Designing a nanobody against the sulfurtransferase TusA

Target sequence: MSMQVAKTLDLKGLSCPLPIVKTAQAIKELASGQLIEALATDPGSVADFNAWCRSTGNELVEQTEQDGVFRFVIRKK

Starting nanobody sequence: DVQLQESGGGLVQAGGSLRLSCAASGSTAGILRRGWWRQAPGKEREFVARILSDGNIYLADSVKGRFTISIDSAENTLALQMNRLKPEDTAVYYCFAFDTSLYWGQGTQVTVSS

Predicted complex (target, then binder):
């Protein structure tokens, strides 16, 4: 089954803590088990998203980087 | 909710040092990230530094090697040690904290004279 995201957030150009703030706001609209995709360019986002997932219980199912863009796919707990 | 109050701003000569503090009060137990932004006259706010509750630190390139960020958990106080200050560091410095909501302080003025 292909991974289908319920929502994609364009967070490129935003600095800490905004990528996390906007992701936390958006994920409230999702149902448990749904996926959100976040695209960010702030290098601090890698640690931010990892820490946020650990603290909230949301699962970081994919983390990639291409051409300076970090892509995070997160499953809502 | 969380209340943030900055202190320690002022006028300093280029090359000097300043230490900013940000006291947090209220429901602070859930705060996982704290940090600093600044806004120079006529410019957009820019990120300075943040620290996570696990101690992970991220600093903007413009301040690496000159600024340090720390938390005194016993006093619930975020600090920004600013060394080798430059006129370009002149700005209002705002602390922030994020748990599930984003909180900002009122700002403290830092002026670096040449």
């Amino acid at each position: 089954m292909s991974m289908q995201v319920a929502k994609t957030l364009d967070l490129k150009g935003l600095s800490c803590p905004l990528p996390i703030v906007k992701t936390a706001q958006a994920i409230k609209e999702l149902a448990s088990g749904q996926l959100i995709e976040a695209l960010a360019t702030d290098p601090g986002s890698v640690a931010d998203f990892n820490a946020w997932c650990r603290s909230t219980g949301n699962e970081l199912v994919e983390q990639t980087e291409q051409d300076g863009v970090f892509r995070f796919v997160i499953r809502k707990k | 909710d969380v209340q943030l109050q900055e202190s320690g701003g002022g006028l300093v000569q280029a090359g000097g040092s300043l230490r900013l503090s940000c006291a947090a009060s209220g429901s602070t137990a859930g705060i996982l990230r704290r940090g600093w932004w600044r806004q120079a006259p006529g410019k957009e706010r820019e990120f300075v530094a943040r620290i996570l509750s696990d101690g992970n630190i991220y600093l903007a390139d413009s301040v690496k090697g000159r600024f340090t960020i720390s938390i005194d958990s016993a006093e619930n106080t975020l600090a920004l040690q600013m060394n080798r200050l430059k006129p370009e560091d002149t700005a209002v410095y705002y602390c922030f904290a994020f748990d599930t909501s984003l909180y900002w302080g009122q700002g403290t003025q830092v002026t670096v004279s040449s």

The site on TusA combined loop residues (Ser15, Cys16, Pro17, Asp42 and Pro43) with two helical stretches. One supplied the nonpolar Leu18, Ile20, Val21 and Ala24, and the other ran from Gly44 to Ser55 and included the charged Asp48 and Arg54. The starting nanobody met this surface with all three CDR loops and with its framework residues Trp37 and Phe47. Numbering is sequential along each chain and follows no antibody scheme.

All structures and binding outcomes here were computed, and none was measured by experiment. Each mutant was compared with the parent sequence, meaning the best design up to that point. Mutations always refer to the nanobody.

Given R50L and L102Q, the first mutant was expected to fall far short of the parent sequence in binding TusA. In the parent, Arg50 of CDR2 lay against the target's Cys16, hydrogen bonded to the backbone of Gly44 and formed a salt bridge with Asp48. Leu102 of CDR3 rested on the target's Val21. The mutant could not be placed reliably on the target. Leucine cannot make arginine's polar bonds, and glutamine is a poor partner for valine, so either mutation could have been responsible.

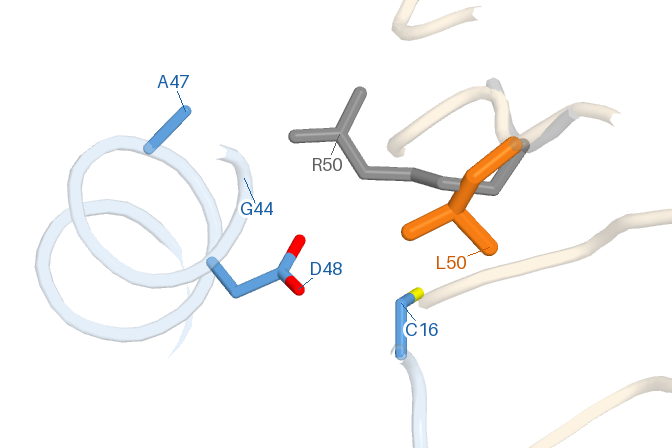
R50L laid onto the parent's pose near TusA's Cys16, Gly44, Ala47 and Asp48, with the old side chain gray, the new one orange and target residues blue. These views use one predicted model apiece and draw its polar contacts as dashes; some don't hold up in repeat predictions, and the text doesn't count them.

The R34W and D54E changes together seemed to help predicted binding greatly. Position 34 in CDR1 had no steady contact with the target as either arginine or tryptophan, and Glu54 in CDR2 kept the salt bridge that aspartate had made with the target's Arg54. Meanwhile the nanobody's Arg33 gained contact with the target's Trp52 and gave up its salt bridge to Asp48. CDR1 may have settled differently, but these contacts did not clearly explain the gain or assign it to one mutation. This mutant became the parent sequence.

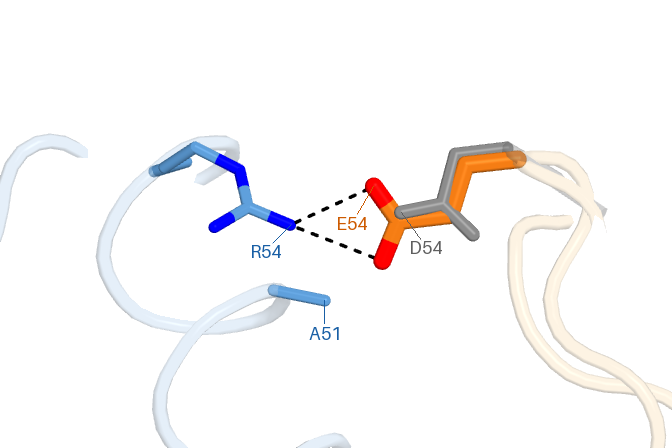
D54E beside Ala51 and Arg54 of TusA.

T100S, compared with the parent sequence, was predicted to leave affinity about the same. Thr100 in CDR3 had no lasting contact with the target, and serine only grazed TusA's Lys28. Removing a methyl group at the edge of the interface apparently mattered little, and the parent was retained.

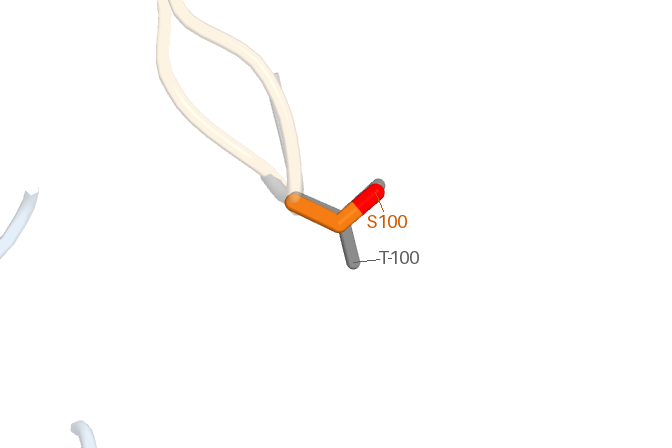
T100S, with no target residue near enough to be drawn.

The mutant with L52F and F98Y was modelled as binding much less strongly. Leu52 in CDR2 had sat against the target's Ala47, and Phe98 in CDR3 had covered Ile20 and Val21. No dependable model of the new complex emerged. One mutation put a bulkier ring against a helix and the other brought a hydroxyl to a nonpolar patch, and this pair alone could not separate the two effects.

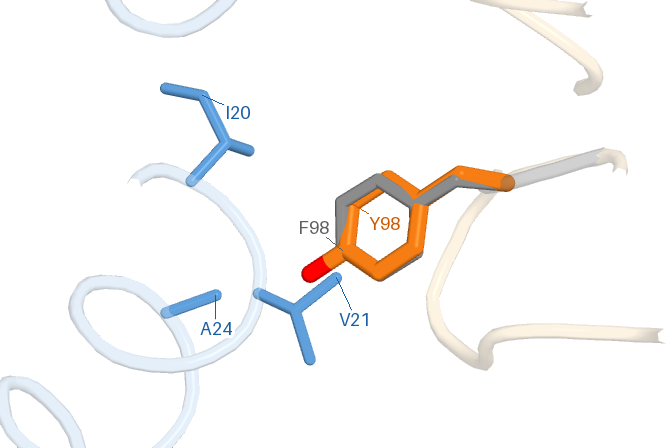
F98Y laid onto the parent's pose near TusA's Ile20, Val21 and Ala24.

Together, the N56Y and F96I mutations severely compromised predicted affinity. Asn56 in CDR2 had only brushed the target's Ala47, whereas Phe96 in CDR3 had packed against Pro17. The mutant's position on TusA was uncertain. Aromatic rings stack well on proline, so isoleucine may have removed a useful contact, although a large tyrosine at position 56 could also have interfered.

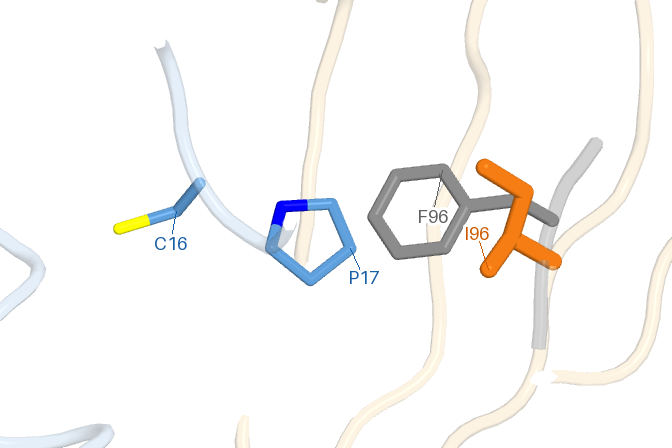
F96I beside Cys16 and Pro17 of TusA.

L52E on its own was expected to impair binding sharply. The nanobody's Leu52 had offered a nonpolar surface to the target's Ala47, and with glutamate there no convincing binding arrangement was found. A likely reason was that the carboxylate would lose water beside an alanine methyl group while also approaching the negative charge of TusA's Asp48.

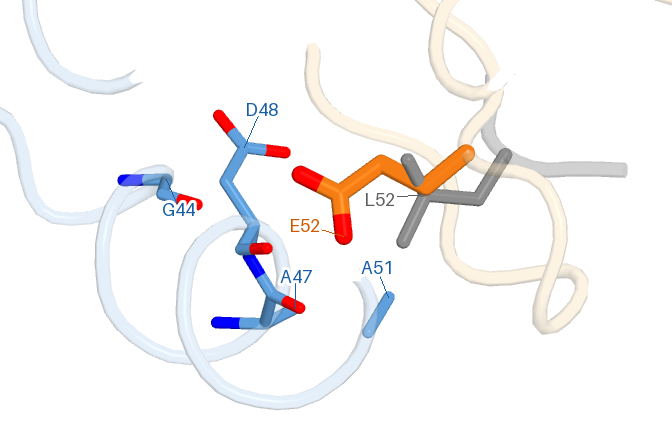
L52E laid onto the parent's pose near TusA's Gly44, Ala47, Asp48 and Ala51.

Given L52D and L102I, the next mutant was expected to bind far more weakly than the parent sequence. The two leucines had touched the target's Ala47 and Val21 respectively, and the model was too uncertain to show what replaced those contacts. Aspartate presumably shared glutamate's difficulty at position 52. The milder change at position 102 could not be judged in its company.

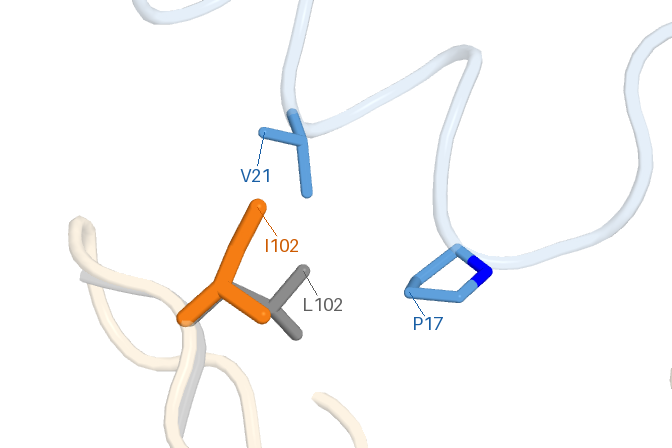
L102I laid onto the parent's pose near TusA's Pro17 and Val21.

The L52F change, made alone, seemed to hurt predicted binding badly. Leucine's contact with the target's Ala47 again gave way to a complex that could not be modelled with confidence. Since phenylalanine is also nonpolar, this position appeared to demand a particular size and shape as well. L52F was thus sufficient to account for the earlier loss with F98Y, leaving the effect of that tyrosine unknown.

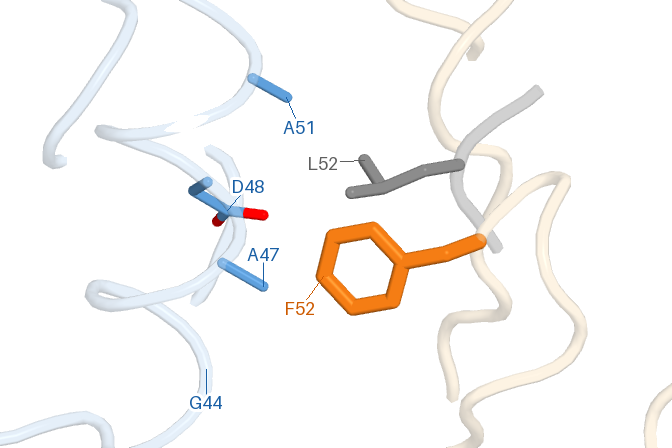
L52F among Gly44, Ala47, Asp48 and Ala51 of TusA.

Y58W with F96L was predicted to reduce affinity greatly. Tyr58 in CDR2 had hydrogen bonded to the target's Asp42 and lain across Asp42, Pro43 and Gly44, while Phe96 had met Pro17. The mutant had no trustworthy placement. Tryptophan may have been too large for this turn, or leucine a poor substitute for the ring at position 96. The parent sequence still carried only R34W and D54E.

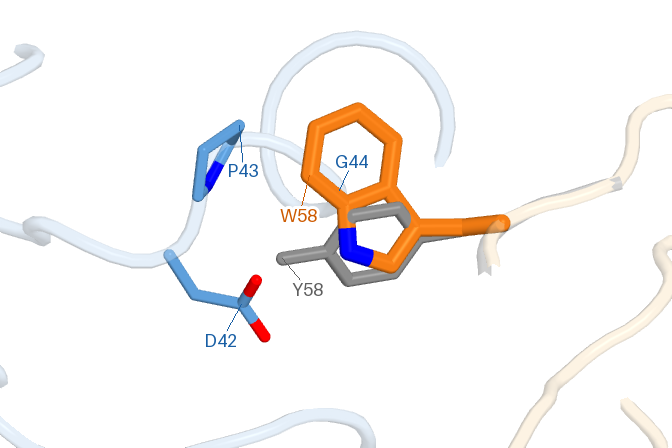
Y58W laid onto the parent's pose near TusA's Asp42, Pro43 and Gly44.

The R33W mutant was computed to bind much more strongly. Arg33 in CDR1 had touched the target's Ile20 and Trp52 and hydrogen bonded to the backbone of Asp48. Tryptophan kept both nonpolar contacts, added packing against Asp48 and Ala51, and also made a hydrogen bond to Asp48. Arginine had already lost its salt bridge, so this largely nonpolar spot plausibly gained from exchanging a charge for a broad hydrophobic surface. R33W was carried into the parent sequence.

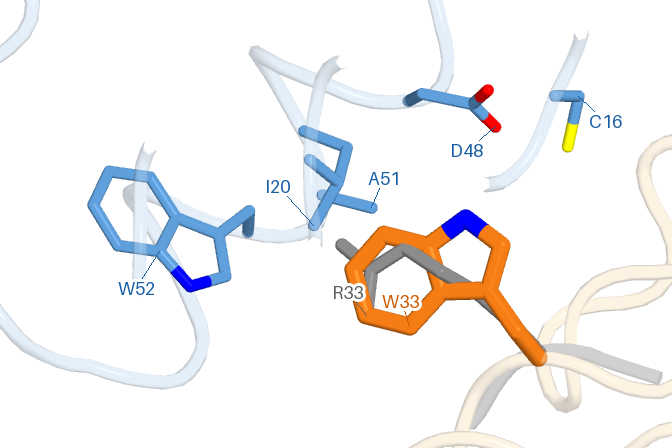
R33W among Cys16, Ile20, Asp48, Ala51 and Trp52 of TusA.

The L32T mutation lowered predicted affinity and was not kept. Leucine and threonine at this CDR1 position both made only glancing contact with the target's Ser55, so the contacts did not explain the loss. The smaller, more polar threonine might have altered how the loop sat.

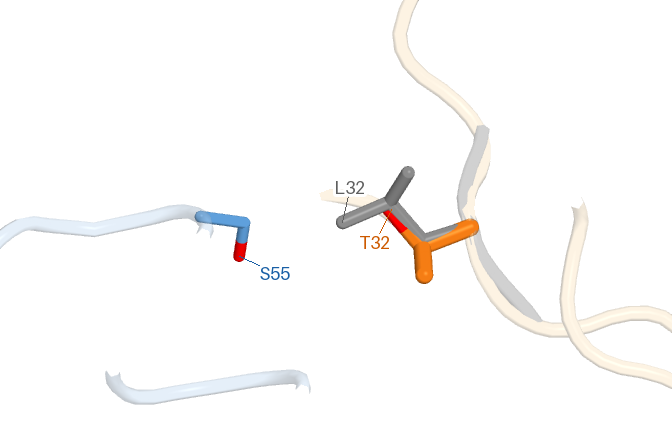
L32T beside Ser55 of TusA.

W33I and Y58L together were predicted to improve binding. Ile33 kept the contact with the target's Ile20 and reached Pro17, but gave up tryptophan's contacts with Asp48, Ala51 and Trp52, including the hydrogen bond. Leu58 stayed on the target's Pro43 and Gly44 while losing Asp42 and its hydrogen bond. The nanobody's Leu32 now packed against the target's Trp52 and Ser55. The smaller side chains may have allowed a closer fit that outweighed the lost bonds, though neither could be credited alone. This mutant became the parent sequence.

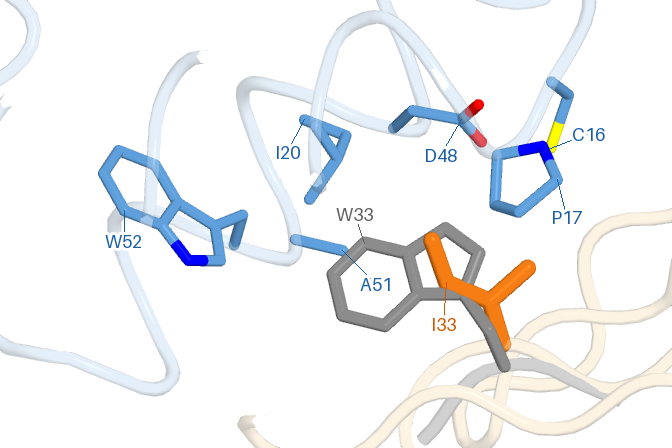
W33I among Cys16, Pro17, Ile20, Asp48, Ala51 and Trp52 of TusA.

Given F96W and F98V, the mutant was expected to fall short of the parent sequence in binding. Trp96 retained the target's Pro17 and added Cys16. Val98 touched Pro17 and Val21 but no longer reached Ile20, as phenylalanine had. The nanobody's Ile33 also lost Pro17, and its Phe47 lost Ser15. Shifting bulk from position 98 to 96 apparently disturbed the neighboring packing.

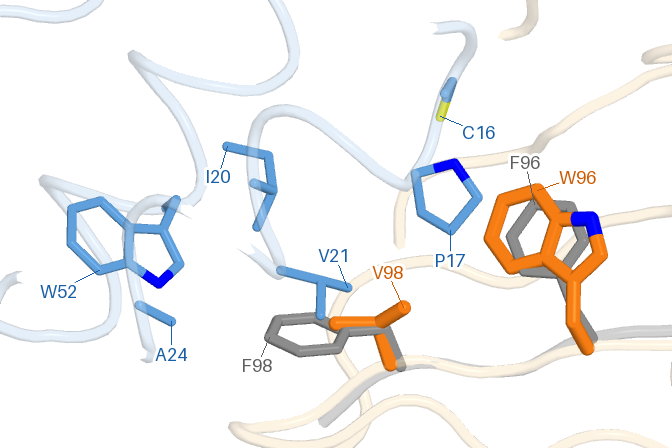
F96W and F98V near TusA's Cys16, Pro17, Ile20 and Val21.

The L52Y and L58F changes seemed to hurt predicted binding considerably. Leu52 had by now rested on the target's Ala47 and Asp48. Tyrosine hydrogen bonded to Asp48 and packed on it and Ala51, but left Ala47. Phe58 made no steady contact where leucine had covered Pro43 and Gly44. In CDR1, Leu32 lost the target's Ala51 and Trp52, and Ile33 lost Pro17. The new hydrogen bond evidently could not compensate, and the result agreed with a limit on bulk at position 52, although position 58 may have contributed.

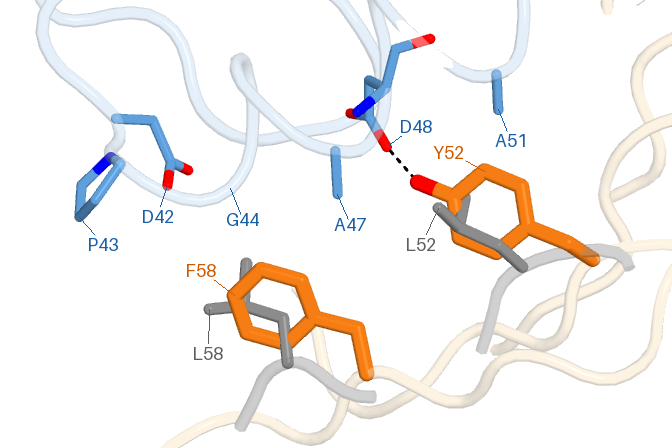
L52Y and L58F near TusA's Pro43, Gly44, Ala47, Asp48 and Ala51.

F96Y with F98T was predicted to reduce affinity steeply. Tyr96 kept the target's Pro17 and added both packing and a backbone hydrogen bond with Cys16. Thr98, however, only skimmed Pro17 and Val21, where phenylalanine had covered Ile20 and Val21. The nanobody's Ile33 traded Pro17 for Cys16 and Asp48, and Leu32 lost Ser55. Uncovering the nonpolar patch was a plausible cause, but the tyrosine's share was unknown.

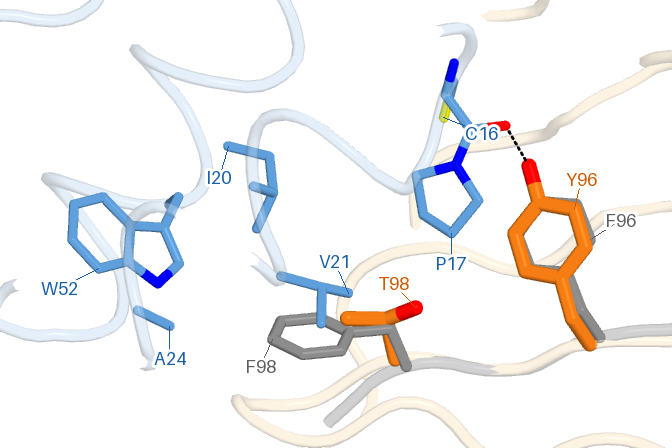
F96Y and F98T near TusA's Cys16, Pro17, Ile20 and Val21.

The F98I mutant was expected to bind far less strongly. Isoleucine touched the target's Pro17 instead of Ile20 and Val21, and the nanobody's Ile33 lost Pro17 and Ile20 while gaining Asp48. This single mutation suggested that hydrophobicity was not enough at position 98. Like valine and threonine, isoleucine is shorter than phenylalanine and branches near the backbone, and none of the three reached Ile20.

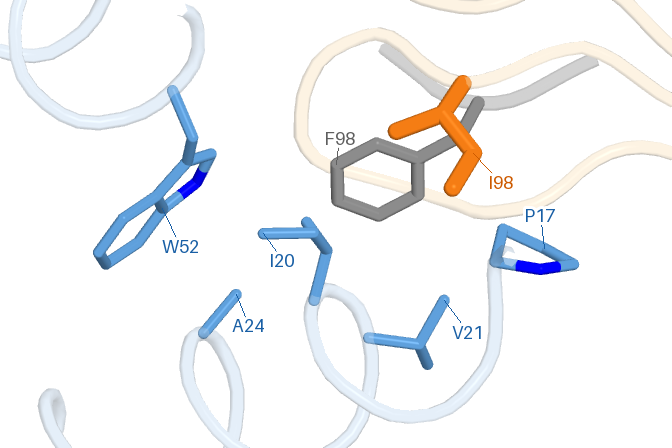
F98I near TusA's Pro17, Ile20, Val21, Ala24 and Trp52.

The best design was therefore the one obtained with W33I and Y58L. Relative to the start it carried R33I, R34W, D54E and Y58L. It was predicted to bind far better than the starting nanobody, and its interface was modelled with confidence.

Final nanobody sequence: DVQLQESGGGLVQAGGSLRLSCAASGSTAGILIWGWWRQAPGKEREFVARILSEGNILLADSVKGRFTISIDSAENTLALQMNRLKPEDTAVYYCFAFDTSLYWGQGTQVTVSS

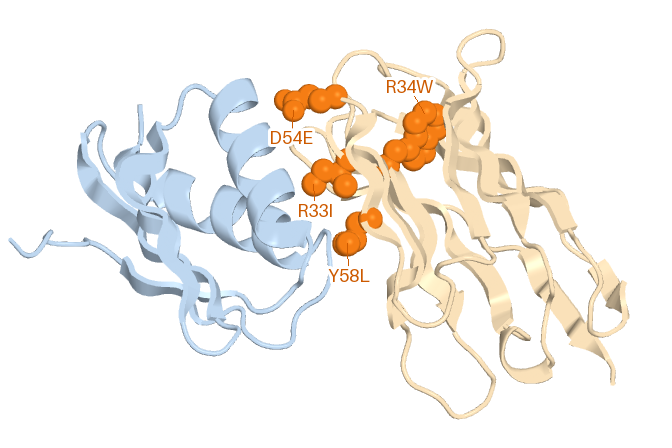
The final complex, with TusA pale blue, the nanobody pale orange and the side chains that differ from the start as orange spheres.

The predictions favored a binder that covered TusA's Pro17, Ile20 and Val21 with nonpolar side chains: phenylalanine at 96 and 98, leucine at 102, and a hydrophobic residue at 33, where tryptophan and isoleucine both served. Along the other helix they favored leucine at 32 and 52, with Leu58 over the target's Pro43 and Gly44. The nanobody's Arg50 and Glu54 supplied salt bridges to the target's Asp48 and Arg54, and framework Trp37 and Phe47 held the loop at Ser15 and Cys16. Those two framework residues were never varied, and positions 34, 50, 54, 58, 96 and 102 were changed only in pairs, so their individual needs were less certain.

The clearest things to avoid were an acidic or aromatic residue at position 52 and a short, branched one at position 98, with threonine at 32 a smaller liability. In these models, an added hydrogen bond did not rescue a mutant that had lost its nonpolar fit to the target.